The target is a DeoR-like transcriptional repressor C-terminal sensor domain-containing protein from Rhizobiaceae.

Target sequence: MAGLARSLINDDCVIFLDTGTTTLALARRLVGFKKLRLYTNSLRIAQAACEHFGVHVQMTPGSMRPVEQDLVGYDTISYIQQFHFDMVFMGAGAINADYGFMDYEEDEARIRQVLLKQTSHSVMLSDHSKFGKVGNVITAPFARVQTLVTDRRPPDTIARALEAEELEVIHG

Starting minibinder sequence: MKLSDEEEEKIMEEALEKAFKMLEKGYNLDIDVDKDGATVSVYPKNGSKKPVIYLKPENLKRIIKRILKKREKEKKS

Predicted structure:
């Protein structure tokens, strides 16, 4: 999954990696760039990315969530809204054929909703465990996202919904 | 007189902790790593970057990791 997502990123890209375990795995694989500019709200992602030569890391302001080690809230959103990103990478809490991409926490969903407006190429990173689940907050319909990178082919009902919205699915 | 390696690392750790806390005050944080060193800077929305610390990249990784673990423990107690 992380290797497939890594392959989408070119030199001189400006990207945002949202907090999450799948995006953290991607951050650990950001090797071999001459120049990559990375924005994130996650201290864990910032720490992982700082191990790579050629990656310049920018952290958002915001309210620190102590267990997650990331920043959320109004200052985070206000900061993100000042930029356009070549690509945005985020995870989802659930992927549902009827509701689209969902999350369990409002703070996470709100940041992701804003990020989707700041890019022309949003990439969702989610493993198969998220298919068919129902979260608490609707983050985005499938039509708002360009690419899903996952580990397995989605179940038929979800696959048809993704195809109907022409969302590109990449799986290993 | 002179600080031990342990005392110097503690000073760097405290400076970086303060930089992370400035994120909650609306500052941005910038980390620039090259082959010879790493610079951590903070800056307000409309101001100039202010370097906080300069250190070797492997030291930055270790110090950030320690800070994240410490913050996690403090919030649990």
């Amino acid at each position: 999954m992380a290797g497939l997502a890594r392959s989408l990123i070119n030199d001189d890209c400006v990207i945002f990696l949202d907090t999450g375990t799948t995006t953290l795995a991607l951050a650990r694989r950001l090797v071999g760039f001459k120049k990559l500019r990375l924005y994130t709200n996650s201290l864990r992602i910032a720490q992982a990315a700082c191990e790579h030569f050629g990656v310049h890391v920018q952290m958002t302001p915001g309210s620190m969530r102590p267990v997650e080690q990331d920043l959320v809230g109004y200052d985070t959103i206000s900061y993100i809204q000042q930029f356009h990103f070549d690509m945005v990478f985020m995870g989802a809490g659930a992927i549902n054929a009827d509701y689209g991409f969902m999350d369990y926490e409002e703070d996470e969903a709100r940041i992701r909703q804003v990020l989707l407006k700041q890019t022309s190429h949003s990439v969702m990173l989610s493993d198969h465990s998220k298919f068919g689940k129902v979260g608490n907050v609707i983050t985005a319909p499938f039509a708002r996202v360009q690419t899903l990178v996952t580990d397995r082919r989605p179940p038929d009902t979800i696959a048809r919904a993704l195809e109907a919205e022409e969302l590109e699915v990449i799986h290993g | 007189m002179k600080l031990s390696d342990e005392e110097e690392e503690k000073i760097m750790e405290e400076a970086l902790e303060k930089a992370f806390k400035m994120l909650e005050k609306g500052y941005n944080l910038d980390i620039d790593v090259d082959k010879d060193g790493a610079t951590v800077s903070v800056y307000p929305k409309n101001g100039s970057k202010k370097p906080v610390i300069y250190l070797k990249p492997e030291n930055l990784k270790r110090i950030i990791k320690r800070i994240l673990k410490k913050r996690e423990k403090e919030k649990k107690s």

All structures and binding effects described here are computed rather than measured, and they may be mistaken.

Q: Should I expect E24Q in the binder to boost binding?

A: No, expect a decline from the starting design, which remains the current lead. E24, in the binder's first helix, rests against target M64 and hydrogen-bonds to its backbone. The mutant cannot be placed reliably on the target, so its contacts are unknown. Glutamine has similar reach but no charge, and it may be a poorer partner for that backbone.

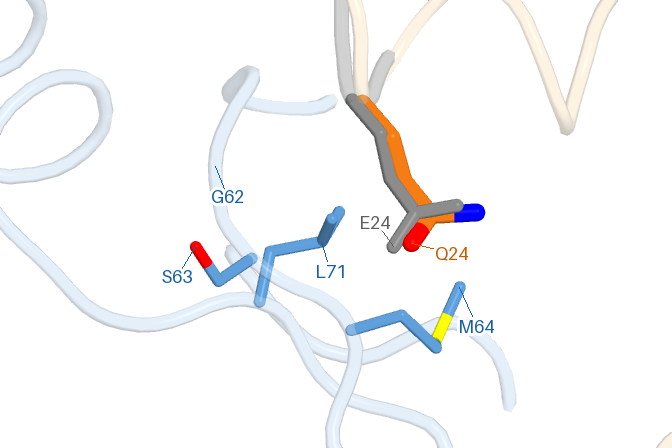
E24Q beside target G62, S63, M64 and L71, with the old side chain in gray, the new one in orange and the target's residues in blue. Dashes in these pictures mark polar contacts in a single prediction; the text follows the consensus of the predictions, so the two can differ.

Q: Would the binder bind better or worse after V33A?

A: Worse, according to the prediction. V33, in the binder's first strand, lies against target C50, and with alanine there no dependable binding arrangement emerges. Alanine is probably too short to maintain this nonpolar contact, and valine stays.

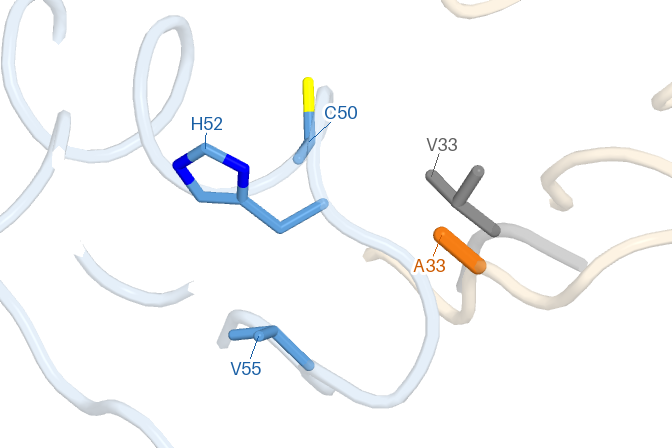
V33A with target C50, H52 and V55.

Q: How does the L68Q substitution alter the interaction between the binder and the target?

A: The predicted interaction is diminished, so leucine is kept. From the binder's second helix, L68 nestles among target L43, R44 and Q69. The mutant's position on the target is uncertain. A plausible explanation is that the target's leucine and the carbon stems of its neighbours form a greasy patch, which suits a hydrocarbon side chain more than a polar amide.

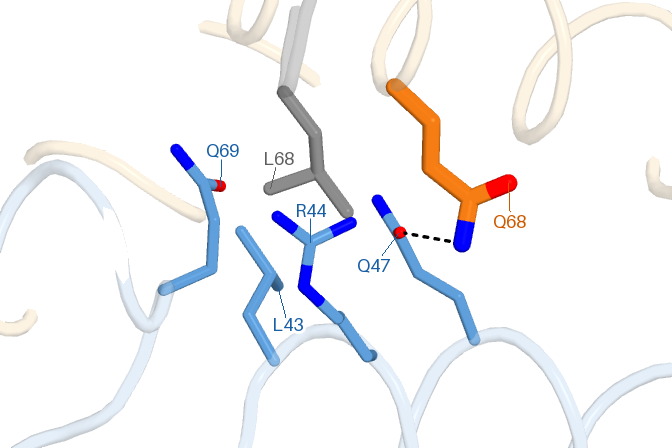
L68Q among target L43, R44, Q47 and Q69.

Q: Where does the L29M mutant land relative to the current lead?

A: On par in predicted binding, and it is not adopted. L29, in the binder's first strand, touches target M59 and shares a backbone hydrogen bond with it. Methionine does the same, while elsewhere binder K35 picks up a contact with target F53. The backbone bond needs no particular side chain, and either hydrophobic residue seems able to supply the packing.

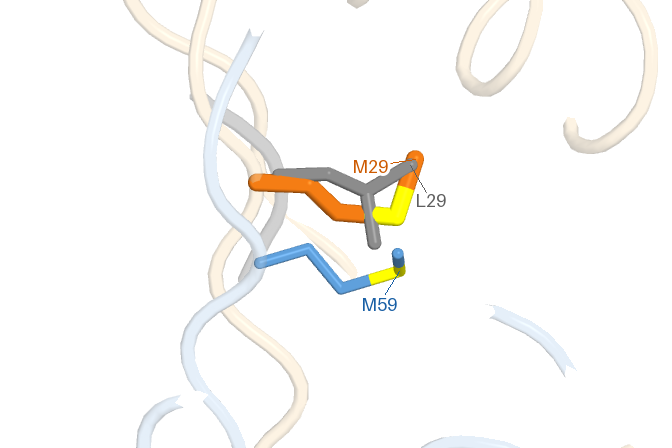
L29M next to target M59.

Q: What's the likely effect of Y27M/D32T?

A: Likely a loss in binding, and neither substitution is kept. Binder Y27 sits in a loop and only grazes target P61, while D32, in the first strand, leans on target H56. The mutant yields no trustworthy model of the complex. Losing an acidic group beside the histidine could matter, but so could changing the loop, and this mutant cannot separate those effects.

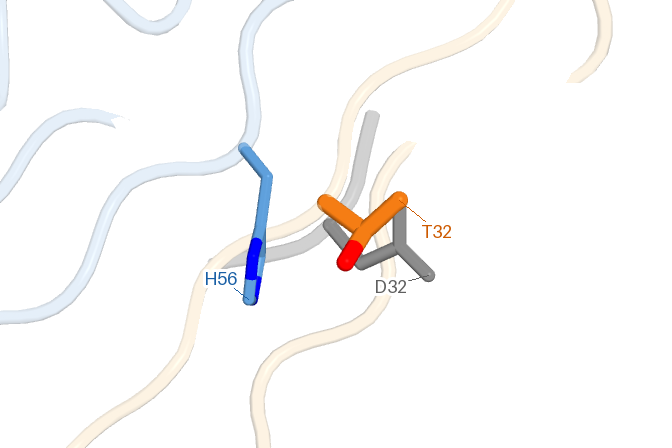
D32T next to target H56.

Q: Quick question: does L23Y/E72H make the binder bind the target better?

A: No, it is predicted to bind worse, and the current lead stands. L23, in the binder's first helix, fits among target M59, P61 and L71, and its backbone hydrogen-bonds to that of target G62. Binder E72, in the second helix, merely brushes target R44, P66 and Q69. How the mutant would sit is unresolved. Tyrosine may be too bulky and polar for the leucine's hydrophobic niche, although E72H could also contribute.

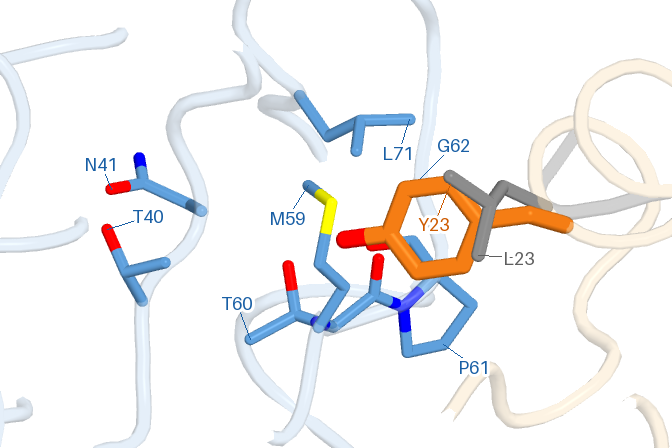
L23Y, overlaid on the earlier design's pose, with target residues including M59, P61, G62 and L71.

Q: Should I expect N28D/K75H to strengthen binding?

A: No, expect a steep decline, so the pair is dropped. Binder N28, in the first strand, contacts target Y79, and binder K75, late in the second helix, contacts target P66. No reliable placement is found for the mutant. A negative charge pressed against an aromatic ring could be costly, but the share of each substitution is unknown.

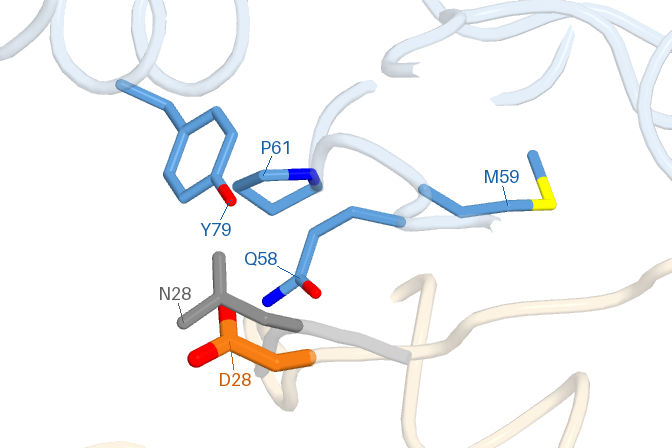
N28D, overlaid on the earlier design's pose, with target Q58, M59, P61 and Y79.

Q: Would binding be better or worse after K61R?

A: Far better, by prediction, and this mutant becomes the current lead. In the binder's second helix, K61 lies against target E51 and forms a salt bridge with it. Arginine stays against E51 but trades the salt bridge for a hydrogen bond to the backbone of target C50. Elsewhere, binder R71 loses contact with target M64. Arginine's longer reach and broad, hydrogen-donating tip probably give it more ways to engage this spot while keeping the positive charge.

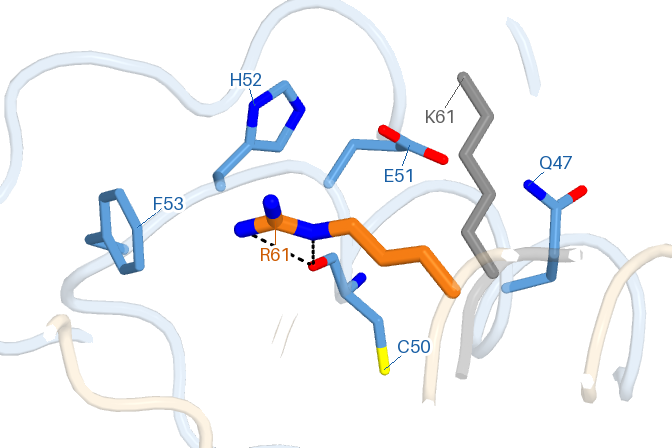
K61R with target Q47, C50, E51, H52 and F53.

Q: How does K65F change the binder's interaction with the target?

A: The modelled interaction is greatly diminished, and lysine stays. In the current lead, K65 of the second helix runs alongside target Q47 and forms a salt bridge with target E51. Phenylalanine hardly reaches Q47 and cannot pair with a charge. This polar part of the target appears to offer an aromatic ring little in return for the lost salt bridge.

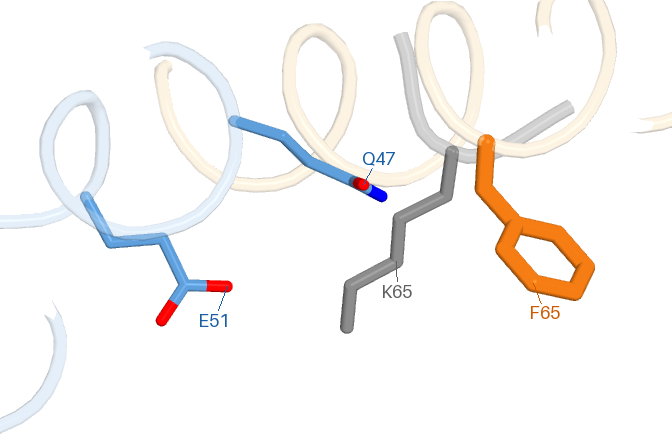
K65F with target Q47 and E51.

Q: Where does V33Y land relative to the current lead?

A: Far below it in predicted binding, so it is discarded. Binder V33 now touches target F53 as well as C50, whereas the tyrosine mutant has no convincing fit. Since alanine also does poorly, the site seems selective for size: a small side chain may leave a gap, and a large ring may push the binder's strand away.

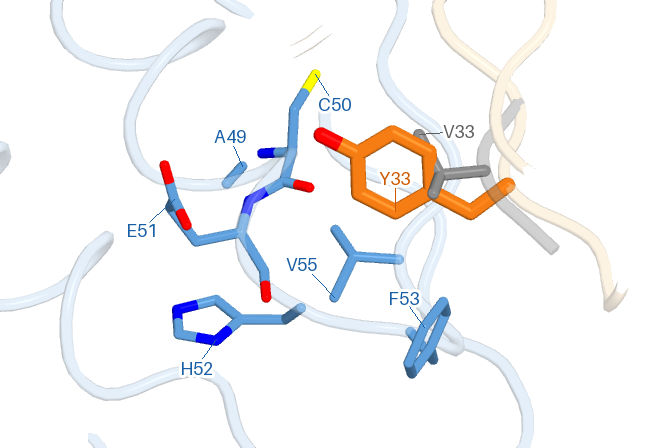
V33Y, overlaid on the earlier design's pose, with target residues including C50, F53 and V55.

Q: What effect is P57E likely to have?

A: Likely no real change in predicted binding, and proline is retained. P57, early in the binder's second helix, touches target F53, while glutamate finds no lasting partner. Binder D30 gains contact with target Q58, binder E72 meets target R44, and binder R61 shifts its packing from target E51 to C50. These adjustments may offset the loss, or the proline contact may simply matter little.

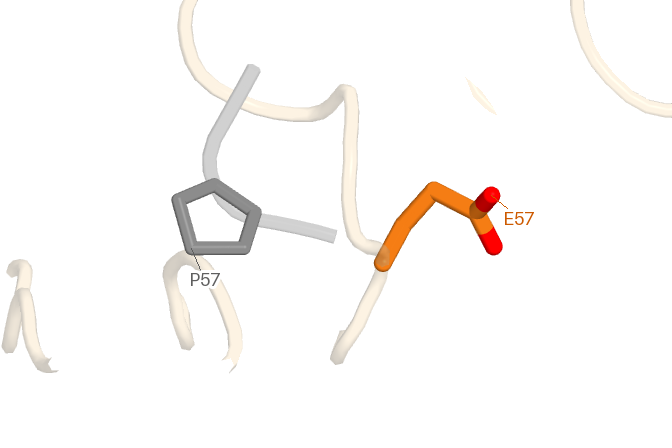
P57E, with the old binder overlaid on the new pose and no target residue near enough to be drawn.

Q: Briefly, does K75A make the binder bind better?

A: Yes, predicted binding goes up, and K75A joins K61R in the current lead. Lysine at this position touches target P66 and V67, and alanine touches the same residues, so the contacts alone do not explain the gain. Perhaps a small, helix-favoring side chain suits this nonpolar target loop better than a long, charged one.

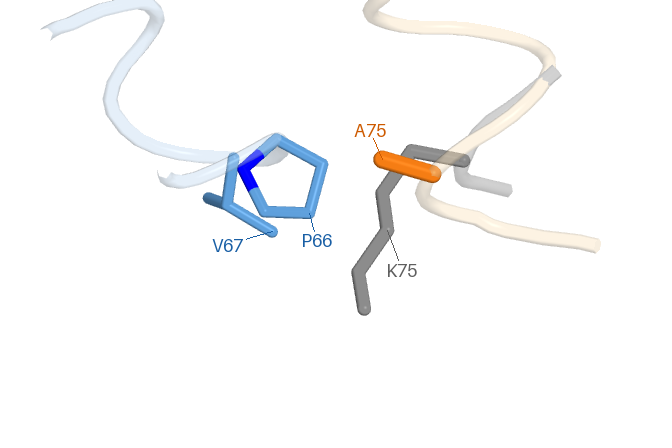
K75A beside target P66 and V67.

Q: Should I expect a boost from L29I?

A: No, expect about the same binding, and leucine stays. Isoleucine preserves the backbone hydrogen bond to target M59 but gives up leucine's packing against it. Binder K35 and P57 gain contact with target F53. Binder R61, which forms a salt bridge with target E51 in the model of the current lead, switches to the backbone of target C50. Together with L29M, this suggests that backbone pairing matters more at position 29 than the exact hydrophobic shape.

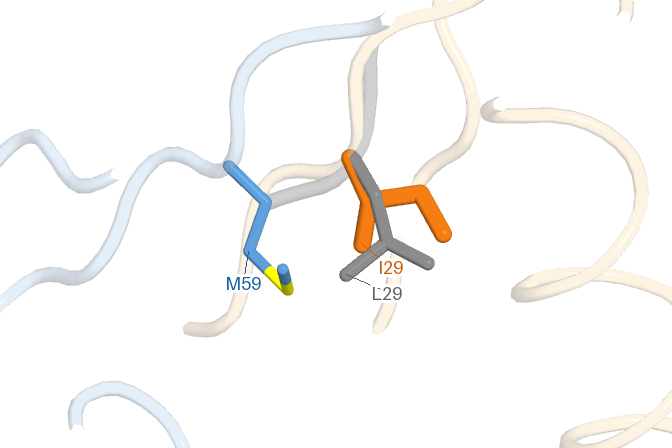
L29I next to target M59.

Q: Would the binder do better or worse with L29V/V33I?

A: Much worse, the prediction says, and neither is carried forward. Binder V29 keeps the backbone bond to target M59 but loses the packing, and binder I33 touches target C50 and F53 as valine does. Binder N28 loses a hydrogen bond to target Q58, and binder R61 again exchanges target E51's charge for the C50 backbone. These contacts do not readily explain so large a drop. Position 29 tolerates other substitutions and position 33 has not, which casts suspicion on isoleucine's extra bulk, but V33I is not tested alone.

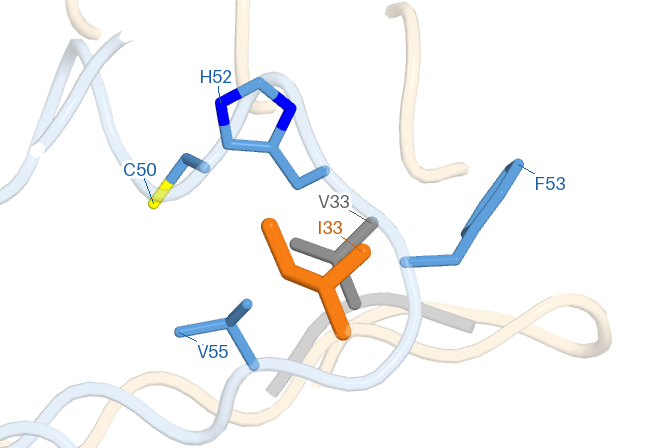
V33I with target C50, H52, F53 and V55.

Q: How does N28A/I64M alter the interaction with the target?

A: The predicted interaction is enhanced, and both substitutions enter the current lead. Binder A28 still touches target Y79 but cannot make asparagine's hydrogen bond to target Q58, which now bonds to binder D30. In the second helix, binder I64 contacts target Q47, and the methionine replacing it also reaches target A46. Binder K35 and P57 gain contact with target F53. Meanwhile binder L29 stops packing against target M59, and the salt bridges from binder K45 to target D75 and from binder R61 to target E51 disappear. Flexible methionine may fit the target helix more closely, and alanine may make room for binder D30, but neither can be credited separately.

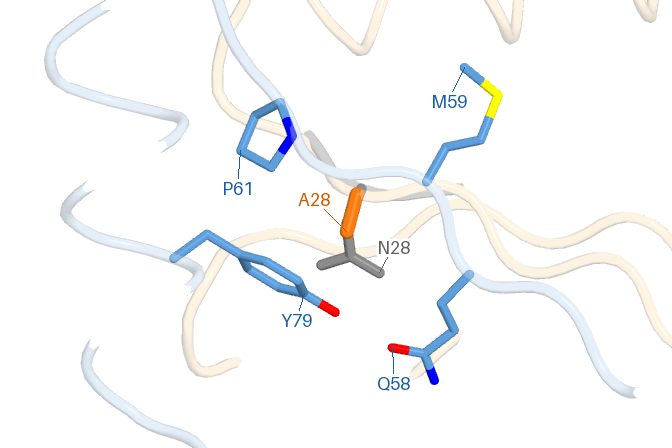
N28A with target Q58, M59, P61 and Y79.

The best design overall carries N28A/K61R/I64M/K75A. It is predicted to bind far better than the starting design, and its interface is modelled with confidence.

Final sequence: MKLSDEEEEKIMEEALEKAFKMLEKGYALDIDVDKDGATVSVYPKNGSKKPVIYLKPENLRRIMKRILKKREKEAKS

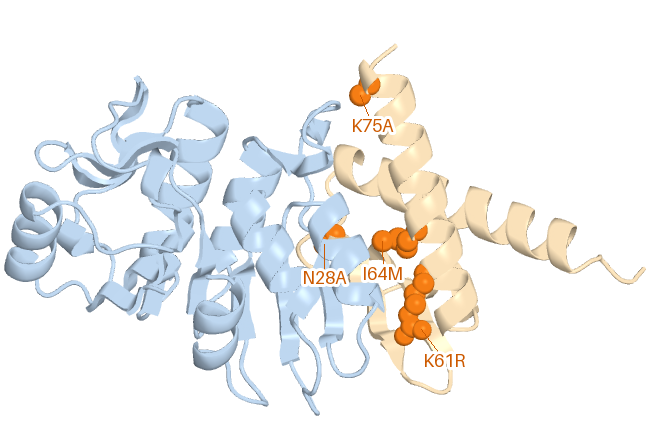
The whole final complex, with the target in pale blue, the binder in pale orange and the side chains that differ from the start as orange spheres.

For this target, the predictions favor a binder strand that pairs with a target strand, through the backbones of binder L29 and I31 and target M59 and V57. Binder D30 and Y43 add hydrogen bonds to target Q58, and D30 also bonds to target H56. Binder position 29 accepts leucine, methionine or isoleucine, whereas position 33, against target C50 and F53, does best with valine among the residues tried. In the first helix, the favored designs keep hydrophobic F20 and L23 around target M59, and glutamate at 24 for the backbone of target M64.

In the binder's second helix, the predictions favor arginine at 61 and lysine at 65 near target E51, leucine at 68 against target L43, and alanine at 75 beside target P66. Methionine at binder position 64, against target A46 and Q47, is favored together with alanine at 28, against target Y79.

The predictions argue against shrinking or enlarging binder V33, putting glutamine at 24 or 68, and replacing the charge at 65 with an aromatic ring. Y27M/D32T, L23Y/E72H, N28D/K75H and L29V/V33I are also disfavored, although that evidence applies to each pair as a whole.